How does a small helical protein grip a greasy patch ringed by charged and polar side chains? It has to cover the hydrocarbon while leaving each polar group either a partner or access to water. That is the problem posed by our target, an acyl carrier protein from Actinomycetes. Every structure here is computed rather than measured, as is every verdict on whether binding rises, falls or holds.

Here is the target: MTTLTEDQLFDRVRAAWAEVLDVDDPGSLDPDQNFLEAGGSSLLLIMLWEDLHELTERSLRVADLFQHATIRAQARLLAGGGEEPRQQVTGASQRRALLGRARTAEVPRPS

And here is the starting minibinder, 63 residues long: SMEEEVRRMADYIKELNEEMIEIIRRAGGPDAERFVEIIKRSRERELSKLREVARKILERRAR

Structure prediction before any mutation:
């Protein structure tokens, strides 16, 4: 129905963070700060998911928002900006980023 | 129902916290224990707010 650009999604994500974190001015939020460092929690992450999942037609899980832990990363995730929504930085493994340091070692796990 | 949703959310929060802690510990690094501690401490506050958040979620889904 509605297709939002990454810049529009950035504004939407930042506003959602301000809402769930009870911050008066979304512009005061650091777009590169981890959600937990900004005062978030698992419960607030669920609330964040309720606000954000309607912005994309892709399947969005709460864990995706944890793994893409910043405003900027979540905006990129929702936009699908040339990367799969599973990963924010490296596409394959987060490349030793905070949330996905050695994930690629699990590829050959059948059954 | 509200009570059913509250129960489901409590179970989900428990599972989500365990998953988040596992992700952090696999990643490691100098901040891992700090993030784990943040998750553990926030759980106590989350339980006190759980009914209010469940109400907000049900209201948003009804839209």
């Amino acid at each position: 129905m509605t297709t939002l650009t990454e810049d529009q999604l950035f504004d939407r994500v930042r506003a959602a963070w301000a809402e769930v974190l009870d911050v008066d001015d979304p512009g005061s939020l650091d777009p590169d700060q981890n959600f937990l460092e900004a005062g978030g929690s698992s419960l607030l992450l669920i609330m964040l998911w309720e606000d954000l999942h309607e912005l994309t037609e892709r399947s969005l899980r709460v864990a995706d928002l944890f793994q893409h832990a910043t405003i900027r990363a979540q905006a990129r995730l929702l936009a699908g900006g040339g990367e799969e929504p599973r990963q924010q930085v490296t596409g394959a493994s987060q490349r030793r980023a905070l949330l996905g340091r050695a994930r690629t070692a699990e590829v050959p796990r059948p059954s | 129902s509200m009570e059913e949703e509250v129960r489901r959310m409590a179970d989900y929060i428990k599972e989500l916290n365990e998953e988040m802690i596992e992700i952090i510990r696999r990643a490691g690094g100098p901040d891992a224990e700090r993030f784990v501690e943040i998750i553990k401490r926030s759980r106590e506050r989350e339980l006190s707010k759980l009914r209010e958040v469940a109400r907000k979620i049900l209201e948003r889904r009804a839209r």

On the binder's first helix, Y12, I13 and L16 gather around target I46, while M20, I23 and I24 meet target F66. On its second, E46 hydrogen bonds to target S41, V53 covers target L43 and M47, and R60 and R61 reach the target's acidic edge. This design is our running best as we begin.

The first variant combines N17S, I23D and I24V, and it scores below the start. Binder N17 ordinarily hydrogen bonds to target S42, and both isoleucines touch target F66. Shortening all three may weaken those contacts, but no reliable pose emerges to confirm it.

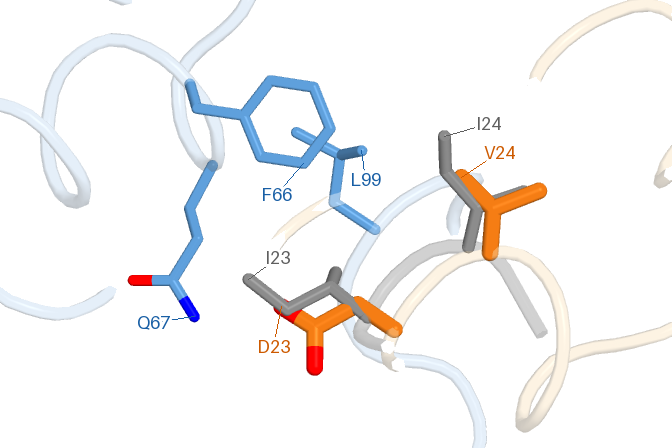
I23D and I24V near target F66, Q67 and L99, with old side chains gray, new ones orange and target residues blue. These views use one predicted model apiece and draw its polar contacts as dashes; only those that persist from model to model count as bonds in the text.

I23D alone scores about level with the start. The aspartate keeps touching target F66 but leaves Q67. The binder shifts, losing the packing of its I24 on F66 and salt bridges to target E19 and E50, at surprisingly little cost. We keep the starting design.

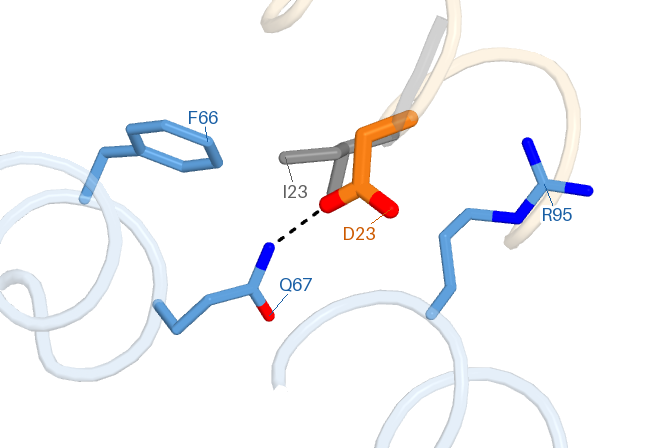
I23D with target F66, Q67 and R95.

With R43F, the outcome is essentially unchanged. The binder moves, but neither arginine nor phenylalanine holds a lasting contact with the target, and the replacement is set aside.

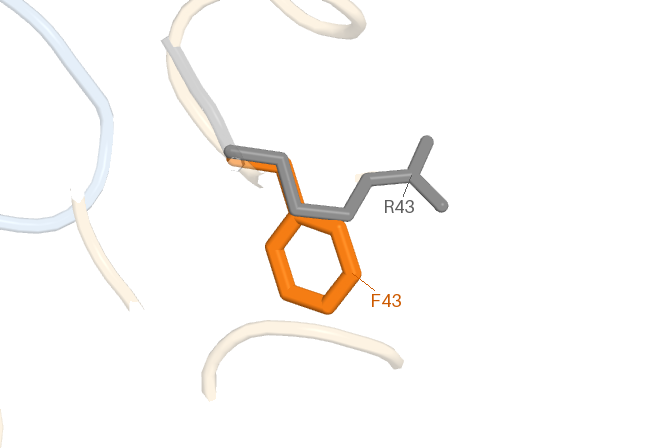
A close view of R43F on the binder.

Next come G28E, R34Q and R60K, which roughly tie with the start and are left behind. Binder position 28, in the loop, has no stable partner either way. Q34 gives up a salt bridge to target E37, and K60 keeps target D51 while losing target E19 and the backbone of M47. Those lost contacts seem dispensable here.

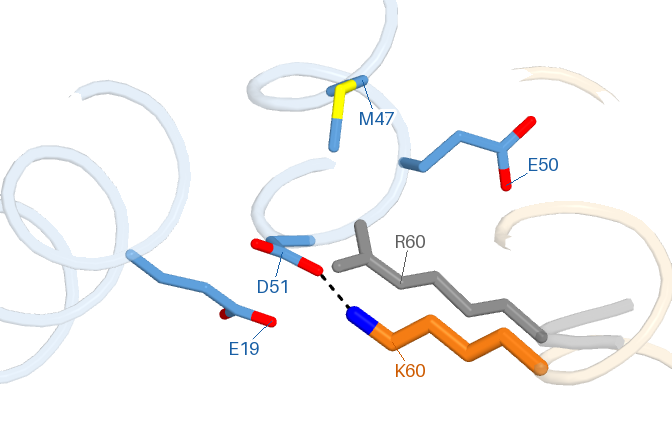
R60K among target E19, M47, E50 and D51.

Y12M makes no real difference, so the tyrosine stays. Its ring lies against target I46 and V62, whereas methionine reaches only I46. New packing elsewhere, binder L16 on target L45 and binder E19 on target A63, may compensate.

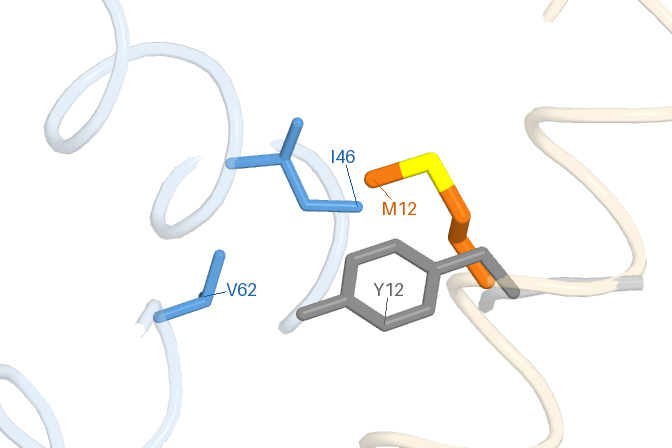
Y12M beside target I46 and V62.

Take I24V by itself, and the variant scores on a par with the start. Valine, one carbon smaller, still reaches target F66, which may be enough, although a shift separates binder Y12 from target V62 and binder I13 from target I46. The running best is unchanged.

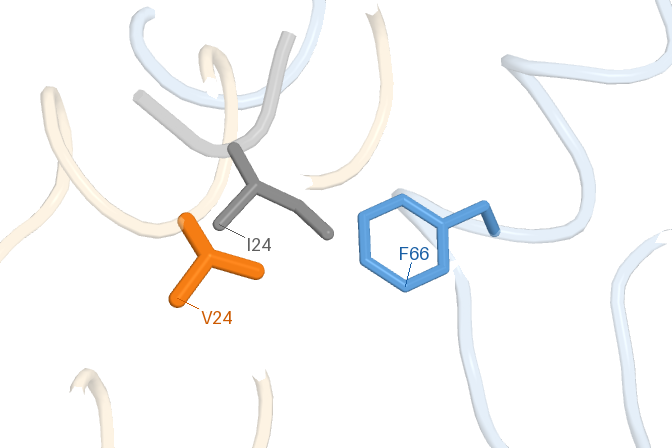
I24V next to target F66.

Now combine I23D, F35K and L47K. This variant scores far above the start and becomes the running best. The binder repositions, and its residue 23 exchanges target F66 and Q67 for target A63 and a salt bridge to target R61. Binder residue 35 leaves target N34, L36 and E37 to lie against F66, plausibly using the hydrocarbon stem of lysine. Binder K47 has no steady partner, just as the leucine has none. Meanwhile, binder M20 gains target V62 and A63, and binder Y12 leaves target I46 and V62. The new charge pair is an attractive explanation, but I23D alone is neutral, so credit belongs to the combination. All three replacements carry forward.

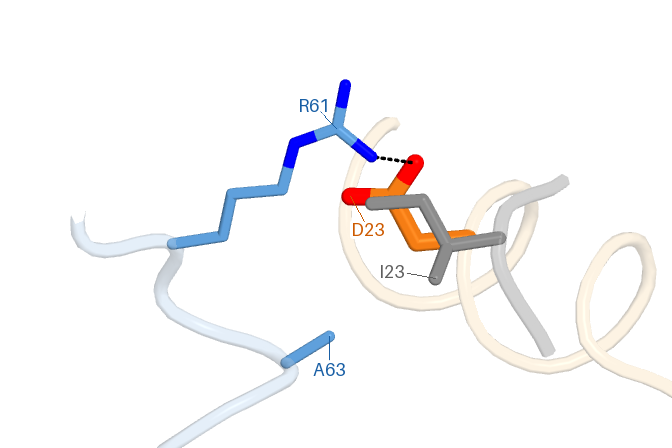
I23D with target R61 and A63.

Y12F scores far below this running best. Binder Y12 now only grazes target W49 and E50, yet removing its hydroxyl leaves no dependable pose. Such light contacts do not explain so large a loss.

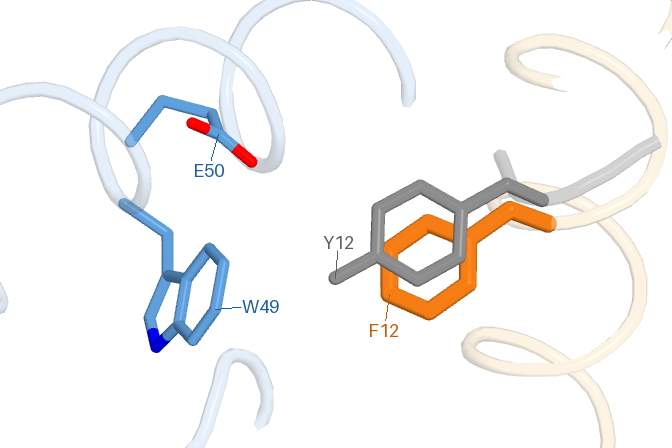
Y12F near target W49 and E50.

V53S lands far below the running best. The binder's valine rests on target L43, and a small polar serine would probably cover that leucine poorly. That remains an inference, since the variant cannot be placed with confidence.

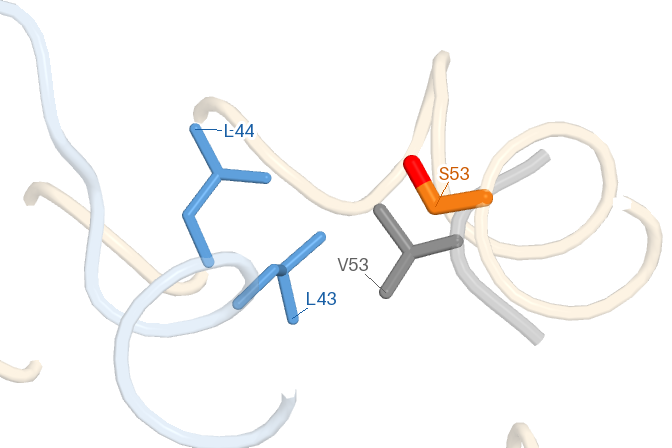
V53S beside target L43 and L44.

Together, I13W, I24Y and R60N score far below the running best. Tryptophan extends the contact with target I46 to target S42 and L43, and tyrosine trades packing on target F66 for L36 and a hydrogen bond to the F66 backbone. But binder N60 loses the salt bridges to target E19 and D51, and in the shifted pose binder D23 loses its bridge to target R61. Added bulk apparently fails to repay those losses, though no single replacement can be blamed.

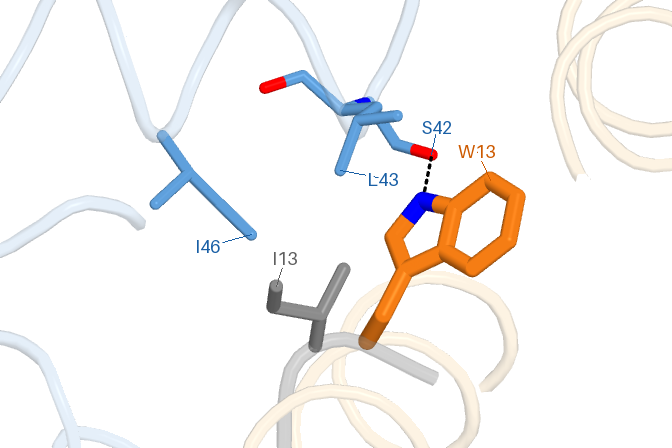
I13W with target S42, L43 and I46.

For Y12K, the result is far below the running best, with no trustworthy pose. Lysine might seem suited to nearby target E50, yet it fails as phenylalanine does. Since methionine is tolerated in the starting design, the need for tyrosine may be particular to the newer arrangement.

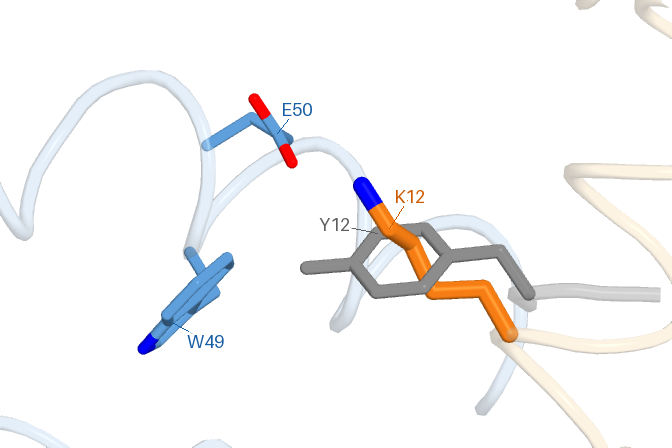
Y12K near target W49 and E50.

The trio I38W, I39H and R60K scores below the running best. Binder W38 settles against target L36 and S41, H39 keeps target F66 and adds hydrogen bonds to target S42, and K60 retains the salt bridges but leaves target M47. The accompanying shift may outweigh the gains, as binder N17 loses its hydrogen bond to target S42 and binder L50 comes off target L43.

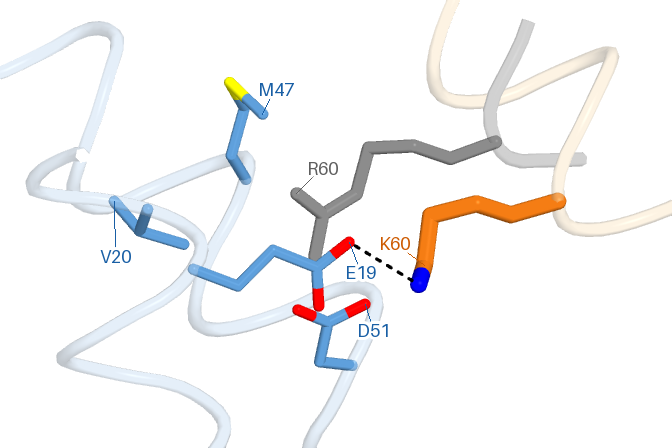
R60K among target E19, V20, M47 and D51.

I13V puts the design far below the running best. The binder's isoleucine sits against target I46, and with valine no convincing pose is found. Both are branched and hydrophobic, so reach is the likely difference.

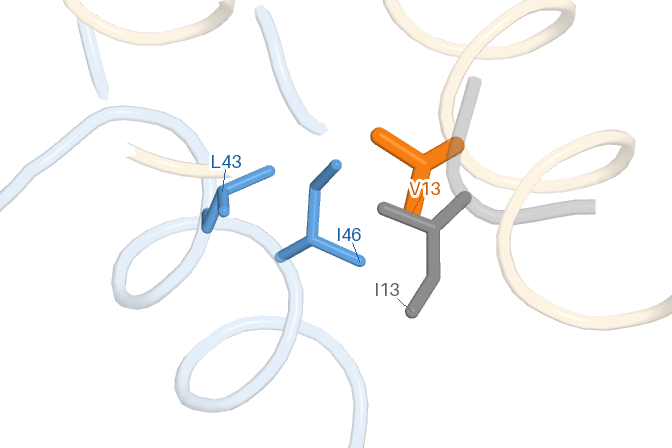
I13V beside target L43 and I46.

A variant carrying K35R, L50H and I57V scores far below the running best. The original residues cover target F66, L43, and M47 with E50, respectively. A polar histidine or a shorter valine could spoil that cover, but the new pose is uncertain and the effects cannot be separated.

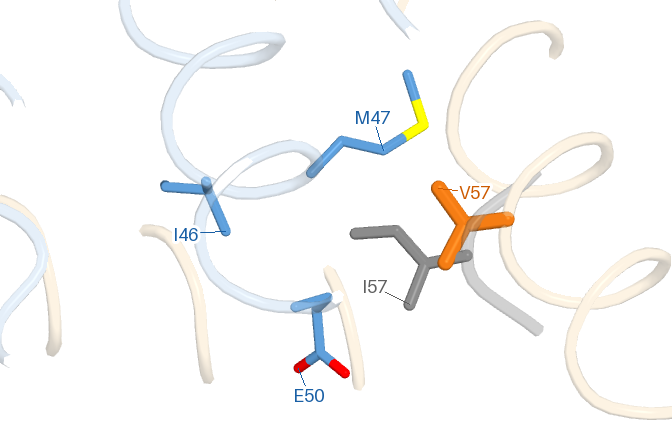
I57V with target I46, M47 and E50.

K35S comes out about even. Serine still touches target F66, suggesting that neither the length nor the charge of lysine is essential. A close approach between binder R26 and target R61, both positive, disappears without evident benefit. We keep the lysine.

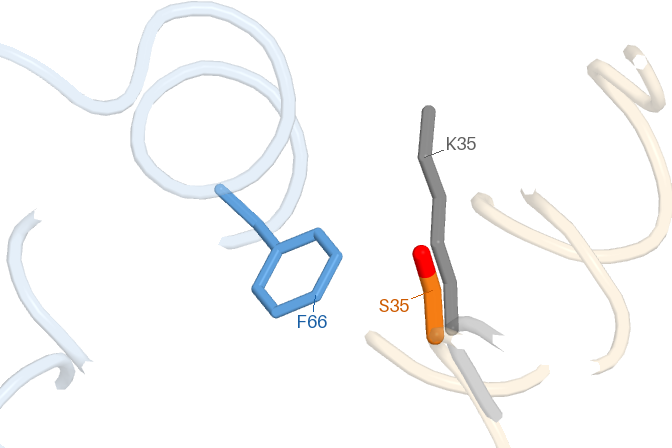
K35S next to target F66.

With I13T, D23Q and R60G, the design falls far below the running best and has no reliable pose. Threonine brings polarity to the contact with target I46, glutamine removes the charge facing target R61, and glycine deletes the side chain that pairs with target E19 and D51. Any of these could contribute.

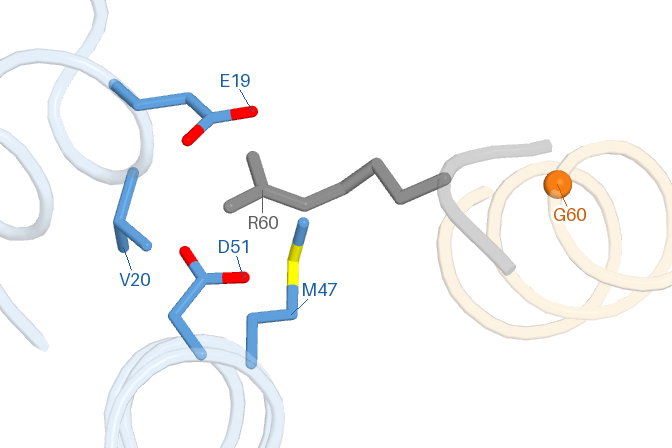
R60G among target E19, V20, M47 and D51.

S42G scores below the running best. The binder's serine hydrogen bonds to the backbone of the target's own S42, which glycine merely brushes. Losing that bond probably matters, and glycine may also loosen the helix: binder E46 and L50 lose their packing on target S41 and L43.

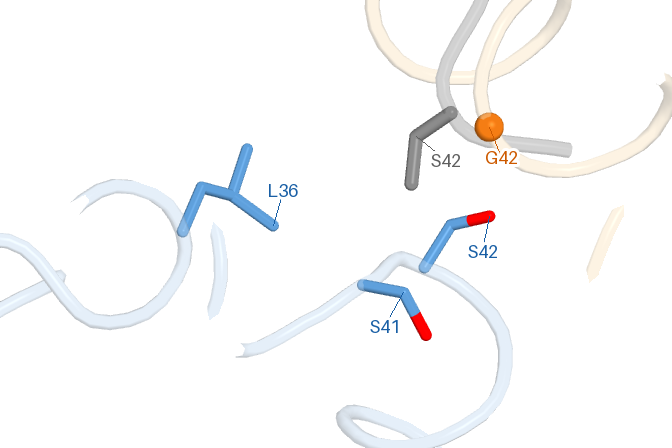
S42G with target L36, S41 and S42.

R43F, made in the current background, scores far above the running best and takes its place. Where arginine only skims target S42, phenylalanine lies against target L43 and hydrogen bonds through its own backbone to target S42. Binder L50 gives up L43, while binder E19 gains packing on target R61 and binder I24 on target Q67. The same replacement is neutral in the starting design, so the intervening change of pose has probably brought a hydrophobic partner within reach of the ring.

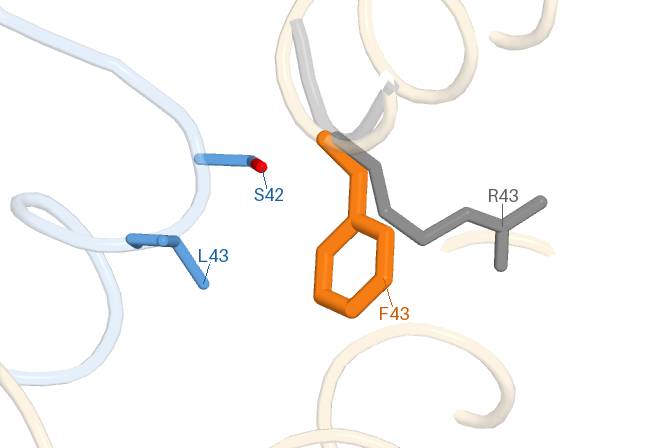
R43F beside target S42 and L43.

E19Y scores below the new running best. The binder's glutamate forms a salt bridge with target R61, whereas tyrosine finds no lasting partner, which suggests the charge is useful. The losses also spread, taking in the packing of binder M20 on target F66 and the backbone hydrogen bond of binder F43.

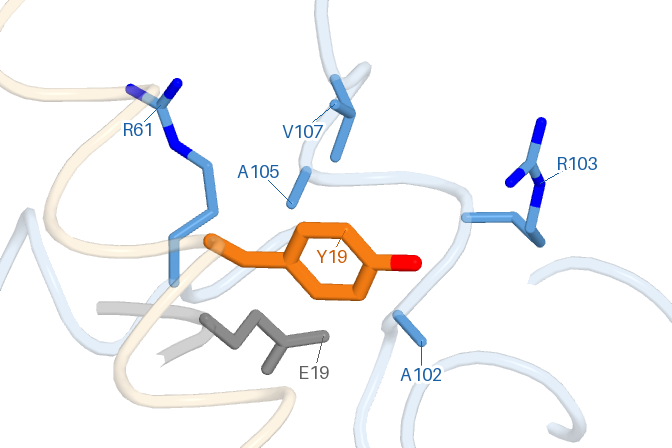
E19Y with target R61, A102, R103, A105 and V107.

The best design overall therefore carries I23D, F35K, R43F and L47K. It scores far above the start, and its interface is predicted with confidence.

Its sequence is: SMEEEVRRMADYIKELNEEMIEDIRRAGGPDAERKVEIIKRSFEREKSKLREVARKILERRAR

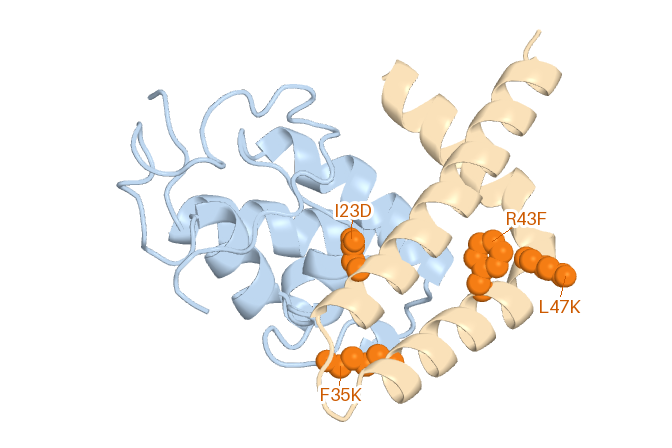
The final complex, with the target pale blue, the binder pale orange and side chains that differ from the start as orange spheres.

So what does this target want? The predictions favor a hydrophobic center: binder I13 and L16 on target I46, binder M20, I24 and I39 around target F66, and binder F43, V53 and I57 across target L43 and M47. Beside it, they favor hydrogen bonds from binder S42 and E46 to target S42 and S41. At the edges they favor complementary charges, with binder E19 and D23 flanking target R61, and binder R60 and R61 facing target E19, D51 and E50.

Binder position 35 accepts lysine or serine. In this arrangement, the predictions argue against shortening binder I13, putting serine at 53 or glycine at 42, trading the acid at 19 for tyrosine, or replacing Y12, however lightly it touches. And they favor judging each replacement in its setting, because a side chain with nothing to do in one pose can become valuable in another.